The target is a winged helix-turn-helix transcriptional regulator, possibly a single domain of it: MTSLDETDIEILRLLSRDARRTNADIAERVGLSGPAVADRIKRLREAGIINRFTVDVDRTQLGAGVQVFVQLDPGDSFDRLRDRLDDADTVEHVMVTAEGELWFNARVEPHGVHGWLRDLVGPIDAAEYTVTLVDEIEWQPSLDGTEFALSCAECGNTVDEEGESERIDDTLYHFCCATCRAAFRERFDRLSDGV

The starting binder is a nanobody, numbered sequentially along its chain: QVQLVESGGGSVQPGESLRLSCQASGRTLSEYDMAWYRQAPGKQRELVARISSDGDTEYGDSAWGRFTISRDNTRNTVYLQMTSLNVEDTAVYYCNGDDGEDEEALRFSIYWGRGTQVTVSS

This is the structural model for those sequences.
């Protein structure tokens, strides 16, 4: 059983808005003790639900160069290039498409983009790669962004703060609405009875 | 889609000359910045020569005074004339194309050939 409960979700919401909230503040809001909050956060990290704590900075105030987005098909060089991207301080996000392409964005010195790319991605890595200069990237780590929230067990839509949950046979299920909860329960009862 | 194909590599003795060619297909080279890079076993890839779409040239330290890059846009080909070769010139030579050196390109592509081997030994 690897489901999140409502308390876990609320802890994640509080941290997504301000990761410096104390365990005591969180505990007061969710009705737990400080040590219980710490234990939940530890479990969330060990399960890989919380990957890391970081900061969101205004890069325009740092003089951070230009943003680029690179698309390529590494073929047999996937592991080699992936390792090099992981070691590059300038690379911020790496995406792997369902077809096995590597897409990544980076912050690069102005006027050094072409040289930087030729040093990073060579002929053995890909015969061609496409580069797009990016004006803006916006990061939205909030749980109010539905792609990071629970999925409804019935319809697959994102479950938000108005969602419902029900424990059935020791498994916690989440639903986007009462209609989906009722439909799921009815189908679950049929499968358990019928065979 | 652009493909770059190198040719003209081979084995030579010290002091001899070679001419490498890089032919493009799919698009004309006239708007591309073109370059030759090389990589010897166990070493990092290094710039040998670059030629802009306008014909301006740049040479790496190892090529200075011995190598000449040129382009023939009517044949869609870039050349590297190498003279006074020595053992340290042994490497795979790669053609590189870059269509983003026009002013303020917001989207561009970088191309590599598969390389051609040059071996200098006595």
């Amino acid at each position: 059983m690897t489901s999140l409960d409502e308390t876990d979700i609320e802890i994640l919401r509080l941290l997504s808005r301000d990761a410096r909230r104390t365990n005591a503040d969180i505990a007061e809001r969710v009705g737990l003790s400080g040590p219980a909050v710490a234990d939940r956060i530890k479990r969330l990290r060990e399960a890989g639900i919380i990957n890391r704590f970081t900061v969101d900075v205004d890069r325009t105030q740092l003089g951070a160069g230009v943003q680029v987005f690179v698309q390529l098909d590494p073929g047999d060089s996937f592991d080699r290039l992936r390792d090099r991207l992981d070691d590059a301080d300038t690379v911020e996000h790496v995406m792997v498409t369902a077809e096995g392409e590597l897409w990544f964005n980076a912050r690069v010195e102005p006027h050094g983009v072409h040289g930087w790319l030729r040093d990073l991605v060579g002929p053995i890595d890909a015969a061609e790669y496409t580069v797009t200069l990016v004006d803006e990237i916006e990061w939205q780590p909030s749980l109010d962004g539905t792609e990071f929230a629970l999925s409804c067990a019935e319809c697959g839509n994102t479950v938000d703060e108005e969602g419902e949950s029900e424990r059935i046979d020791d498994t916690l299920y989440h639903f986007c609405c009462a209609t989906c909860r009722a439909a799921f329960r009815e189908r679950f009862d049929r499968l358990s009875d019928g065979v | 889609q652009v493909q770059l194909v190198e040719s003209g590599g081979g084995s030579v003795q010290p002091g001899e000359s070679l001419r490498l060619s890089c032919q493009a297909s799919g698009r004309t080279l006239s708007e591309y910045d073109m370059a030759w890079y090389r990589q010897a076993p166990g070493k990092q890839r290094e710039l040998v020569a670059r030629i802009s779409s306008d014909g301006d040239t740049e040479y790496g330290d190892s090529a200075w005074g011995r190598f000449t890059i040129s382009r023939d846009n009517t044949r869609n080909t870039v050349y590297l004339q190498m003279t006074s070769l020595n053992v340290e010139d042994t490497a795979v030579y790669y053609c590189n194309g870059d269509d983003g050196e026009d002013e303020e390109a917001l989207r561009f592509s970088i191309y590599w050939g598969r390389g051609t081997q040059v071996t200098v030994s006595s």

Every structure and outcome here comes from computer prediction, and none has been measured.

How does the swap I110V, in the binder's CDR3, compare with the starting design?

Result: It ranks lower, so the starting design remains the incumbent, the best so far. I110 rests against the target's L117 and Y129 and hydrogen-bonds to Y129 backbone to backbone. Valine keeps the Y129 contacts but loses L117, probably because it is one carbon short. Elsewhere, binder E103 meets target H111, while binder R45, Y94 and D98 give up contacts with target R118, P123 and H114, respectively.

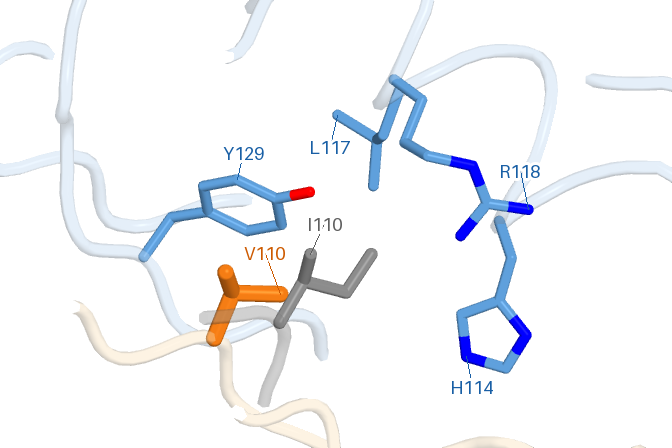
I110V is shown with target H114, L117, R118 and Y129, with the old side chain gray, the new one orange and target residues blue. These views use one predicted model apiece and draw its polar contacts as dashes; a bond that most other predictions lack is treated as absent in the text.

What happens when the CDR3 swaps N96T/F108A are made together?

Result: The variant scores far below the incumbent, and the prediction cannot place it reliably on the target. N96 only grazes target R118, whereas F108 lies against target H114, V131 and L133 and pairs its backbone with V131. Removing that large nonpolar ring is a plausible cause, but the pair does not separate the two effects.

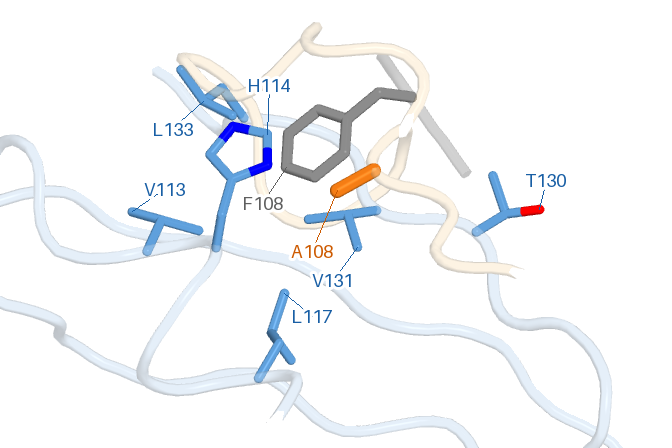
F108A is shown with target H114, L117, V131 and L133, with the variant overlaid on the earlier design's pose.

How does Y111L, near the end of CDR3, fare?

Result: This variant ranks higher and becomes the incumbent. Leucine leans on target E128, as tyrosine did. The differences lie nearby: the binder's framework Q3 now touches target A127, and R27 in CDR1 forms a salt bridge with E128, although binder S109 loses its hydrogen bond to target T130. The smaller side chain may leave room for these neighbors to approach.

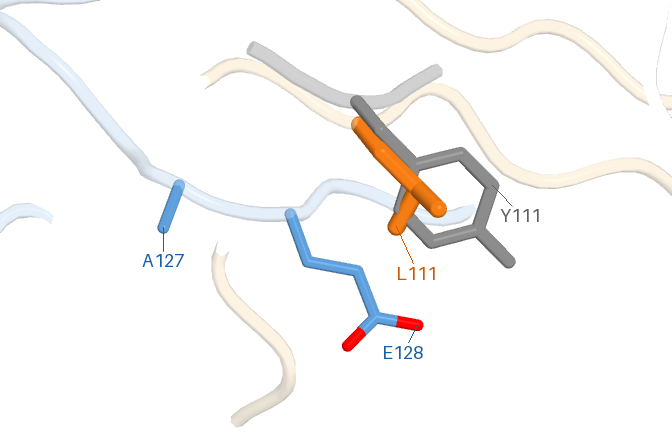
Y111L is shown with target A127 and E128.

What does F108K in CDR3 do?

Result: It is far inferior by the score, and no dependable binding mode emerges. In the incumbent, the F108 ring covers target H114 and V131. Lysine replaces it with a flexible chain ending in a positive charge, which is likely costly to bury against this largely nonpolar patch.

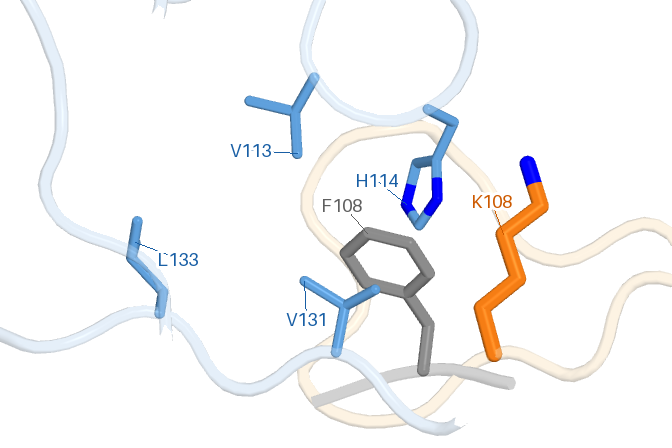
F108K is shown with target V113, H114, V131 and L133.

Where does N96D, at the base of CDR3, rank?

Result: It ranks far lower than the incumbent, with its position on the target left uncertain. N96 makes only marginal contact with target R118, and an aspartate might be expected to attract that arginine. The contacts do not explain the drop. Asparagine may help support the shape of the binder's own loop.

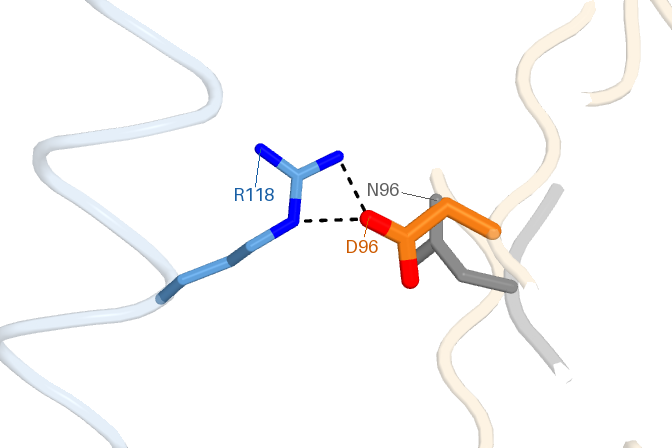
N96D is shown with target R118.

How does R50G/R107S, with one swap in CDR2 and one in CDR3, compare?

Result: The pair scores far below the incumbent. R50 sits near target R118, a potentially repulsive meeting of positive charges, and glycine there makes no consistent contact. R107 lies along target T130 and hydrogen-bonds to T132. Serine trades these for a hydrogen bond to the backbone of target V131, and binder W112 gains one to target Y129. Any relief of repulsion may be outweighed by losing the reach of R107 or by glycine loosening CDR2, but neither swap is isolated.

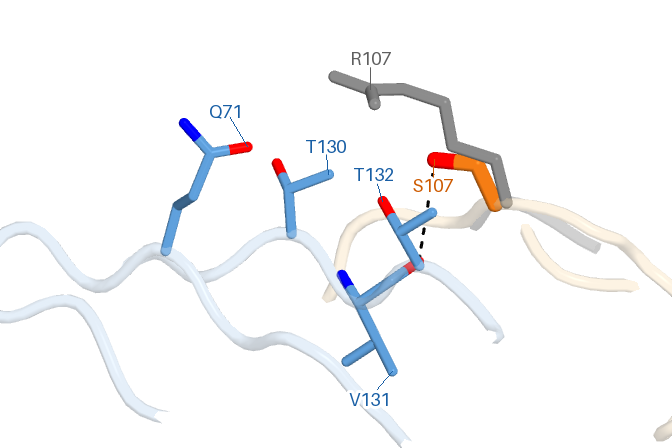
R107S is shown with target Q71, T130, V131 and T132.

What is the effect of I110F in CDR3?

Result: The variant ranks far lower, and the model finds no convincing way to dock it. I110 nestles against target Y129 while their backbones hydrogen-bond. Phenylalanine is also nonpolar, but its broad, rigid ring may not fit the space available while that pairing holds.

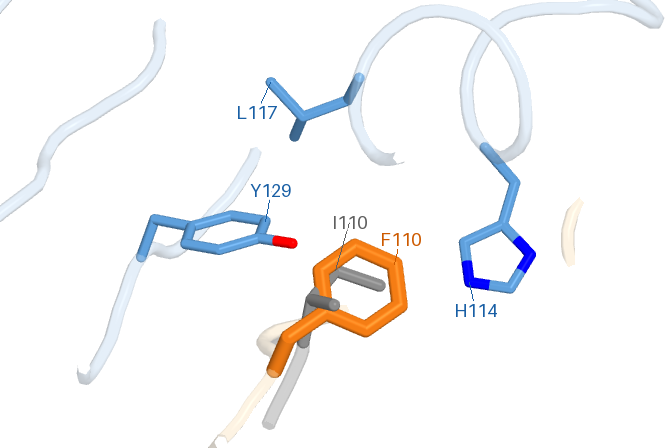
I110F is shown with target H114, L117 and Y129.

How does A105V in CDR3 fare?

Result: It scores about level with the incumbent and is not carried forward. Alanine and valine both just brush target L133. The position seems to lie at the rim of the interface, where a little extra bulk neither adds useful contact nor gets in the way.

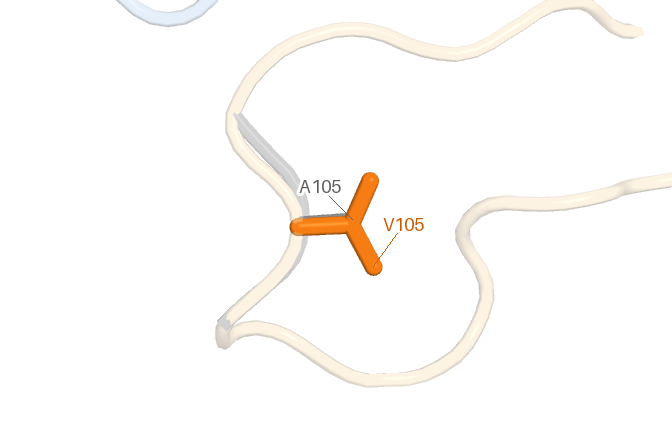
A105V is shown, with no target residue close enough to be drawn.

What comes of the CDR3 pair E103H/S109V?

Result: The variant is superior by the score, and both swaps join Y111L in the new incumbent. E103 touches and hydrogen-bonds to the target's H111, whereas histidine has no lasting contact. S109 only skims target E128, Y129 and T130, while valine settles against E128. Binder F108 also gains contact with target L117. Valine favors an extended backbone and may steady CDR3 alongside the target's strand, though the credit cannot be assigned to either swap alone.

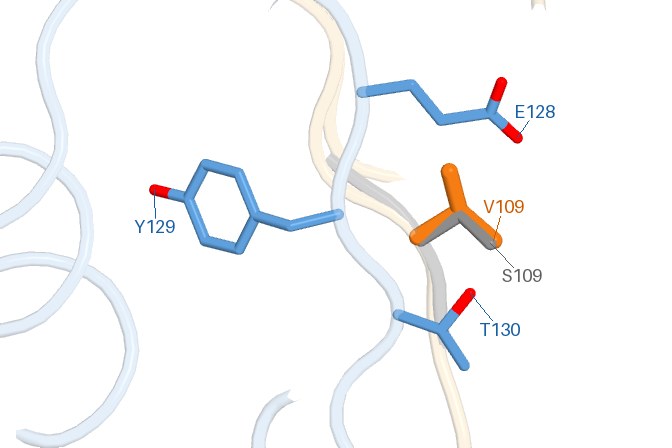
S109V is shown with target E128, Y129 and T130.

How does G100W in CDR3 compare?

Result: It scores below the incumbent. Glycine hardly reaches target H114, while tryptophan spreads over target V113, H114 and L133, and binder I110 picks up target V131. However, binder D98 and E101 both lose contact with H114, including the hydrogen bond from D98. The large ring appears to displace useful neighbors, and the loop may also miss the flexibility of glycine.

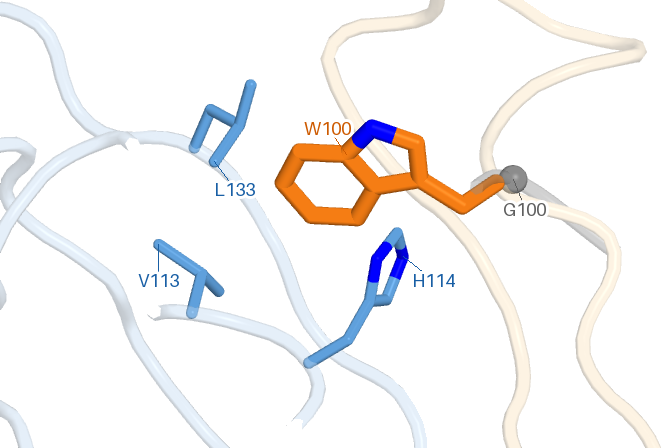
G100W is shown with target V113, H114 and L133.

What happens with D98Q/I110L, both in CDR3?

Result: This pair ranks far lower and yields no trustworthy model of the complex. D98 hydrogen-bonds to target H114 and forms a salt bridge with target R118, a bridge that neutral glutamine cannot make. Leucine matches isoleucine in size but branches at a different carbon, which could spoil the fit against target L117 and Y129. Either change, or both, could be responsible.

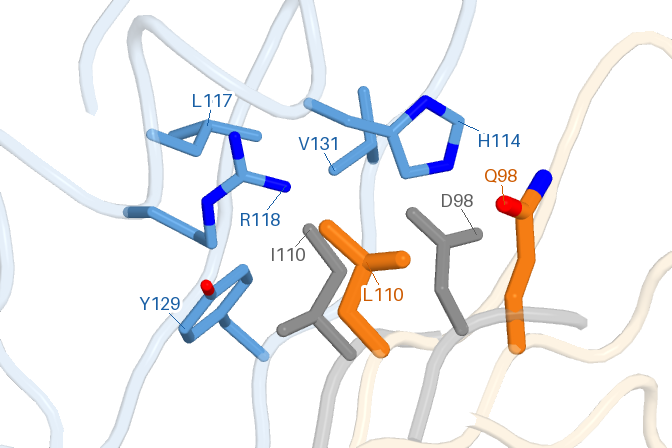
D98Q/I110L is shown with target H114, L117, R118, Y129 and V131.

Where does F108Y in CDR3 rank?

Result: It is far inferior to the incumbent by the score. Tyrosine keeps the contacts with target H114 and V131, including the backbone pairing, and adds a hydrogen bond to H114, but it loses target L117. Binder W112 gains contact with target Y129. Meanwhile, binder D98 and E101 no longer press against H114, and E101 loses its salt bridge with target R118. The added hydroxyl seems to shift the ring and disturb the acidic residues, so a new hydrogen bond need not be a net gain.

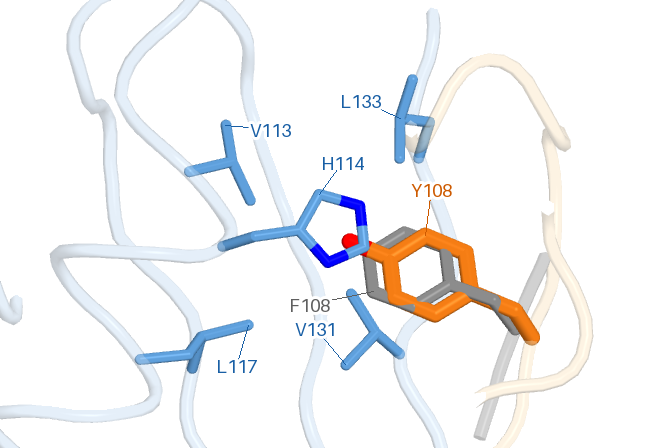
F108Y is shown with target H114, L117, V131 and L133.

How does the CDR3 pair E101Y/I110R fare?

Result: The variant scores far below the incumbent, and its placement is unresolved. E101 touches target H114 and pairs its charge with target R118, and tyrosine removes that charge. Arginine at 110 brings a long, positive side chain to the nonpolar site between target L117 and Y129. Both changes look chemically unfavorable, and their shares in the drop are unknown.

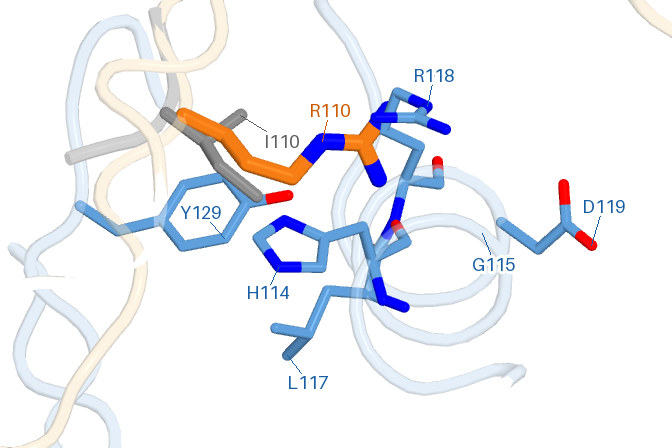
I110R is shown with target H114, L117, R118 and Y129, with the variant overlaid on the earlier design's pose.

What does L106I/F108P do in CDR3?

Result: It ranks far lower, with no credible bound arrangement. Binder L106 and F108 make backbone hydrogen bonds with target L133 and V131, respectively. Proline lacks an amide hydrogen and bends the chain, so it probably breaks this strand pairing as well as removing the aromatic ring. Isoleucine at 106 is the milder change, but its effect is not isolated.

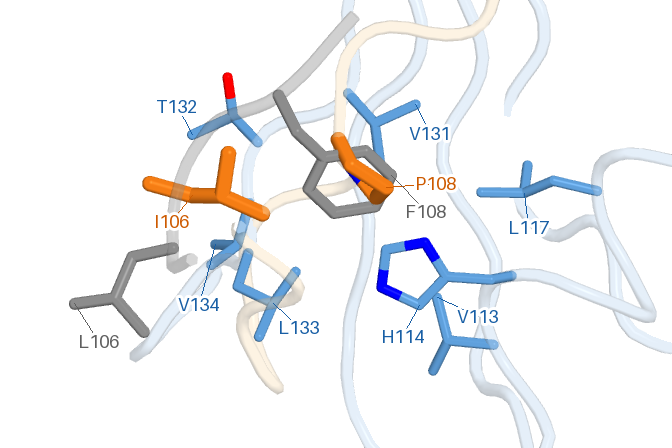
L106I/F108P is shown with target H114, L117, V131 and L133, with the variant overlaid on the earlier design's pose.

How does L106F in CDR3 compare?

Result: It roughly ties with the incumbent, which keeps its leucine. Both side chains rest on target L133, and both residues make the backbone hydrogen bond to it. There appears to be room for a ring here, but no advantage in having one.

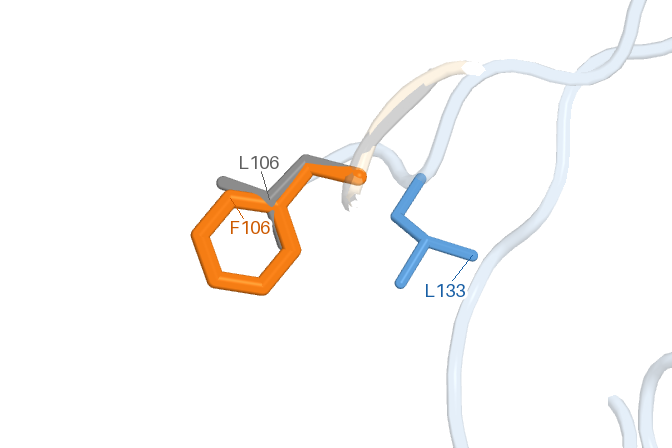
L106F is shown with target L133.

What is the effect of I110Y in CDR3?

Result: The score falls far below the incumbent's, and the prediction does not settle on a reliable complex. Tyrosine puts a bulky ring and a polar hydroxyl where isoleucine fits against target L117 and Y129. Together with the results for valine and phenylalanine, this suggests a site that is selective for size and shape.

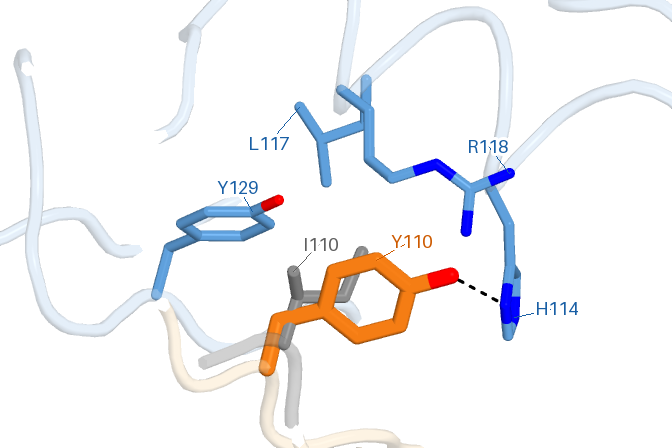
I110Y is shown with target H114, L117, R118 and Y129.

What comes of R107I/F108R, at adjacent CDR3 positions?

Result: The variant is far inferior by the score and cannot be positioned with confidence. Isoleucine cannot reproduce the side-chain hydrogen bonding of R107, which reaches across target T130 to T132. Arginine at 108 puts a charge where phenylalanine meets target H114, L117 and V131. The drop resembles that seen with F108K, although either swap could contribute.

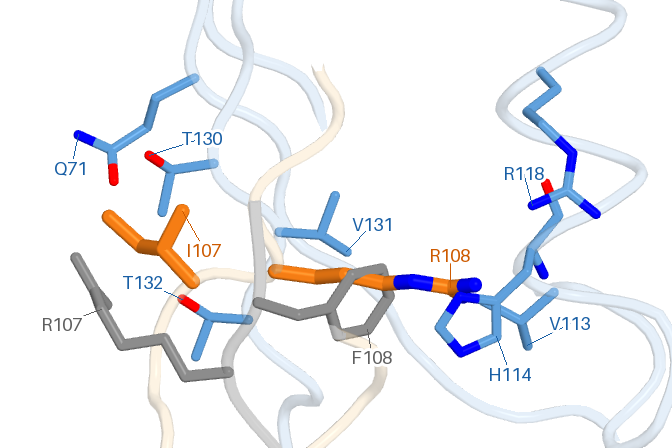
R107I/F108R is shown with target H114, T130, V131 and T132, with the variant overlaid on the earlier design's pose.

How does L111Y, which restores the starting residue at this CDR3 position, fare?

Result: It ranks far lower than the incumbent, and its binding mode is uncertain. L111 lies against target E128. Tyrosine did so too in the starting design, but here it is combined with H103 and V109. Since V109 also leans on E128, the larger ring may now be crowded. The contacts do not confirm this, but the result again favors leucine.

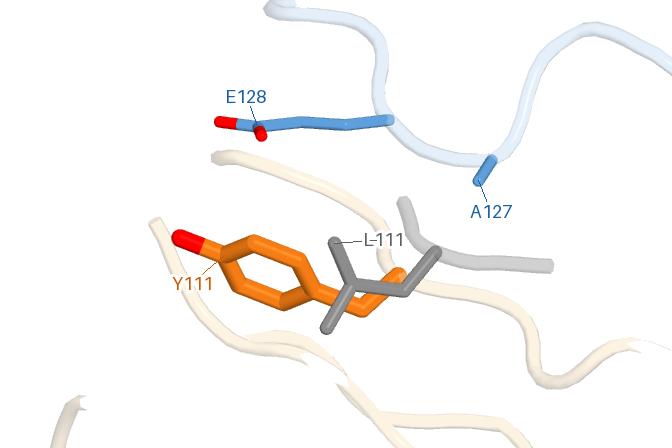
L111Y is shown with target A127 and E128.

The best design overall carries E103H/S109V/Y111L. It scores above the starting design, and its predicted interface is moderately confident: QVQLVESGGGSVQPGESLRLSCQASGRTLSEYDMAWYRQAPGKQRELVARISSDGDTEYGDSAWGRFTISRDNTRNTVYLQMTSLNVEDTAVYYCNGDDGEDHEALRFVILWGRGTQVTVSS

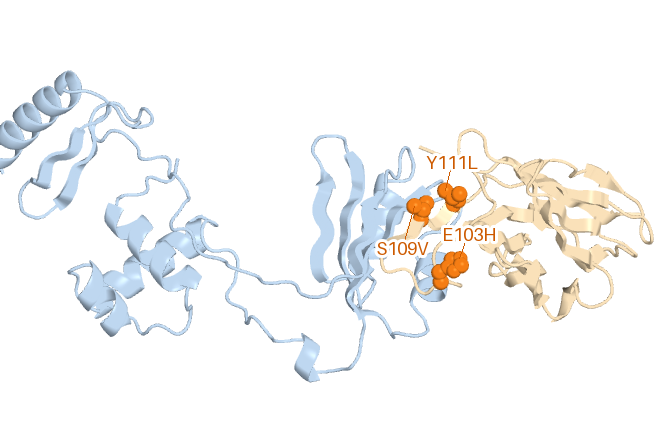
The whole final complex is shown with the target pale blue, the binder pale orange and the side chains that differ from the start as orange spheres.

For this target, the predictions favor a CDR3 that runs alongside the target's strand, with the backbones of binder L106, F108, I110 and W112 hydrogen-bonded to target L133, V131, Y129 and A127. Two nonpolar side chains appear central: phenylalanine at 108, against target H114, L117 and V131, and isoleucine at 110, against L117 and Y129. Every variant that changes either ranks lower, so the predictions argue against charge, added polarity or a different shape at these positions.

Around that core, the favored design keeps acidic D98 and E101 facing target H114 and R118, and R107 reaching T130 and T132, although these binder residues are changed only in paired swaps. Near target E128, the predictions prefer leucine to tyrosine at binder 111, with R27 supplying a salt bridge and V109, introduced together with H103, adding contact. Framework Y37, R45, Y94 and W112 cover target R118 and P123 in the model but are not varied.

Binder position 105 accepts alanine or valine, and 106 accepts leucine or phenylalanine, with little predicted difference. The predictions disfavor aspartate at 96, tryptophan at 100 and, more broadly, new contacts that come at the expense of the existing arrangement around target H114, L117 and R118.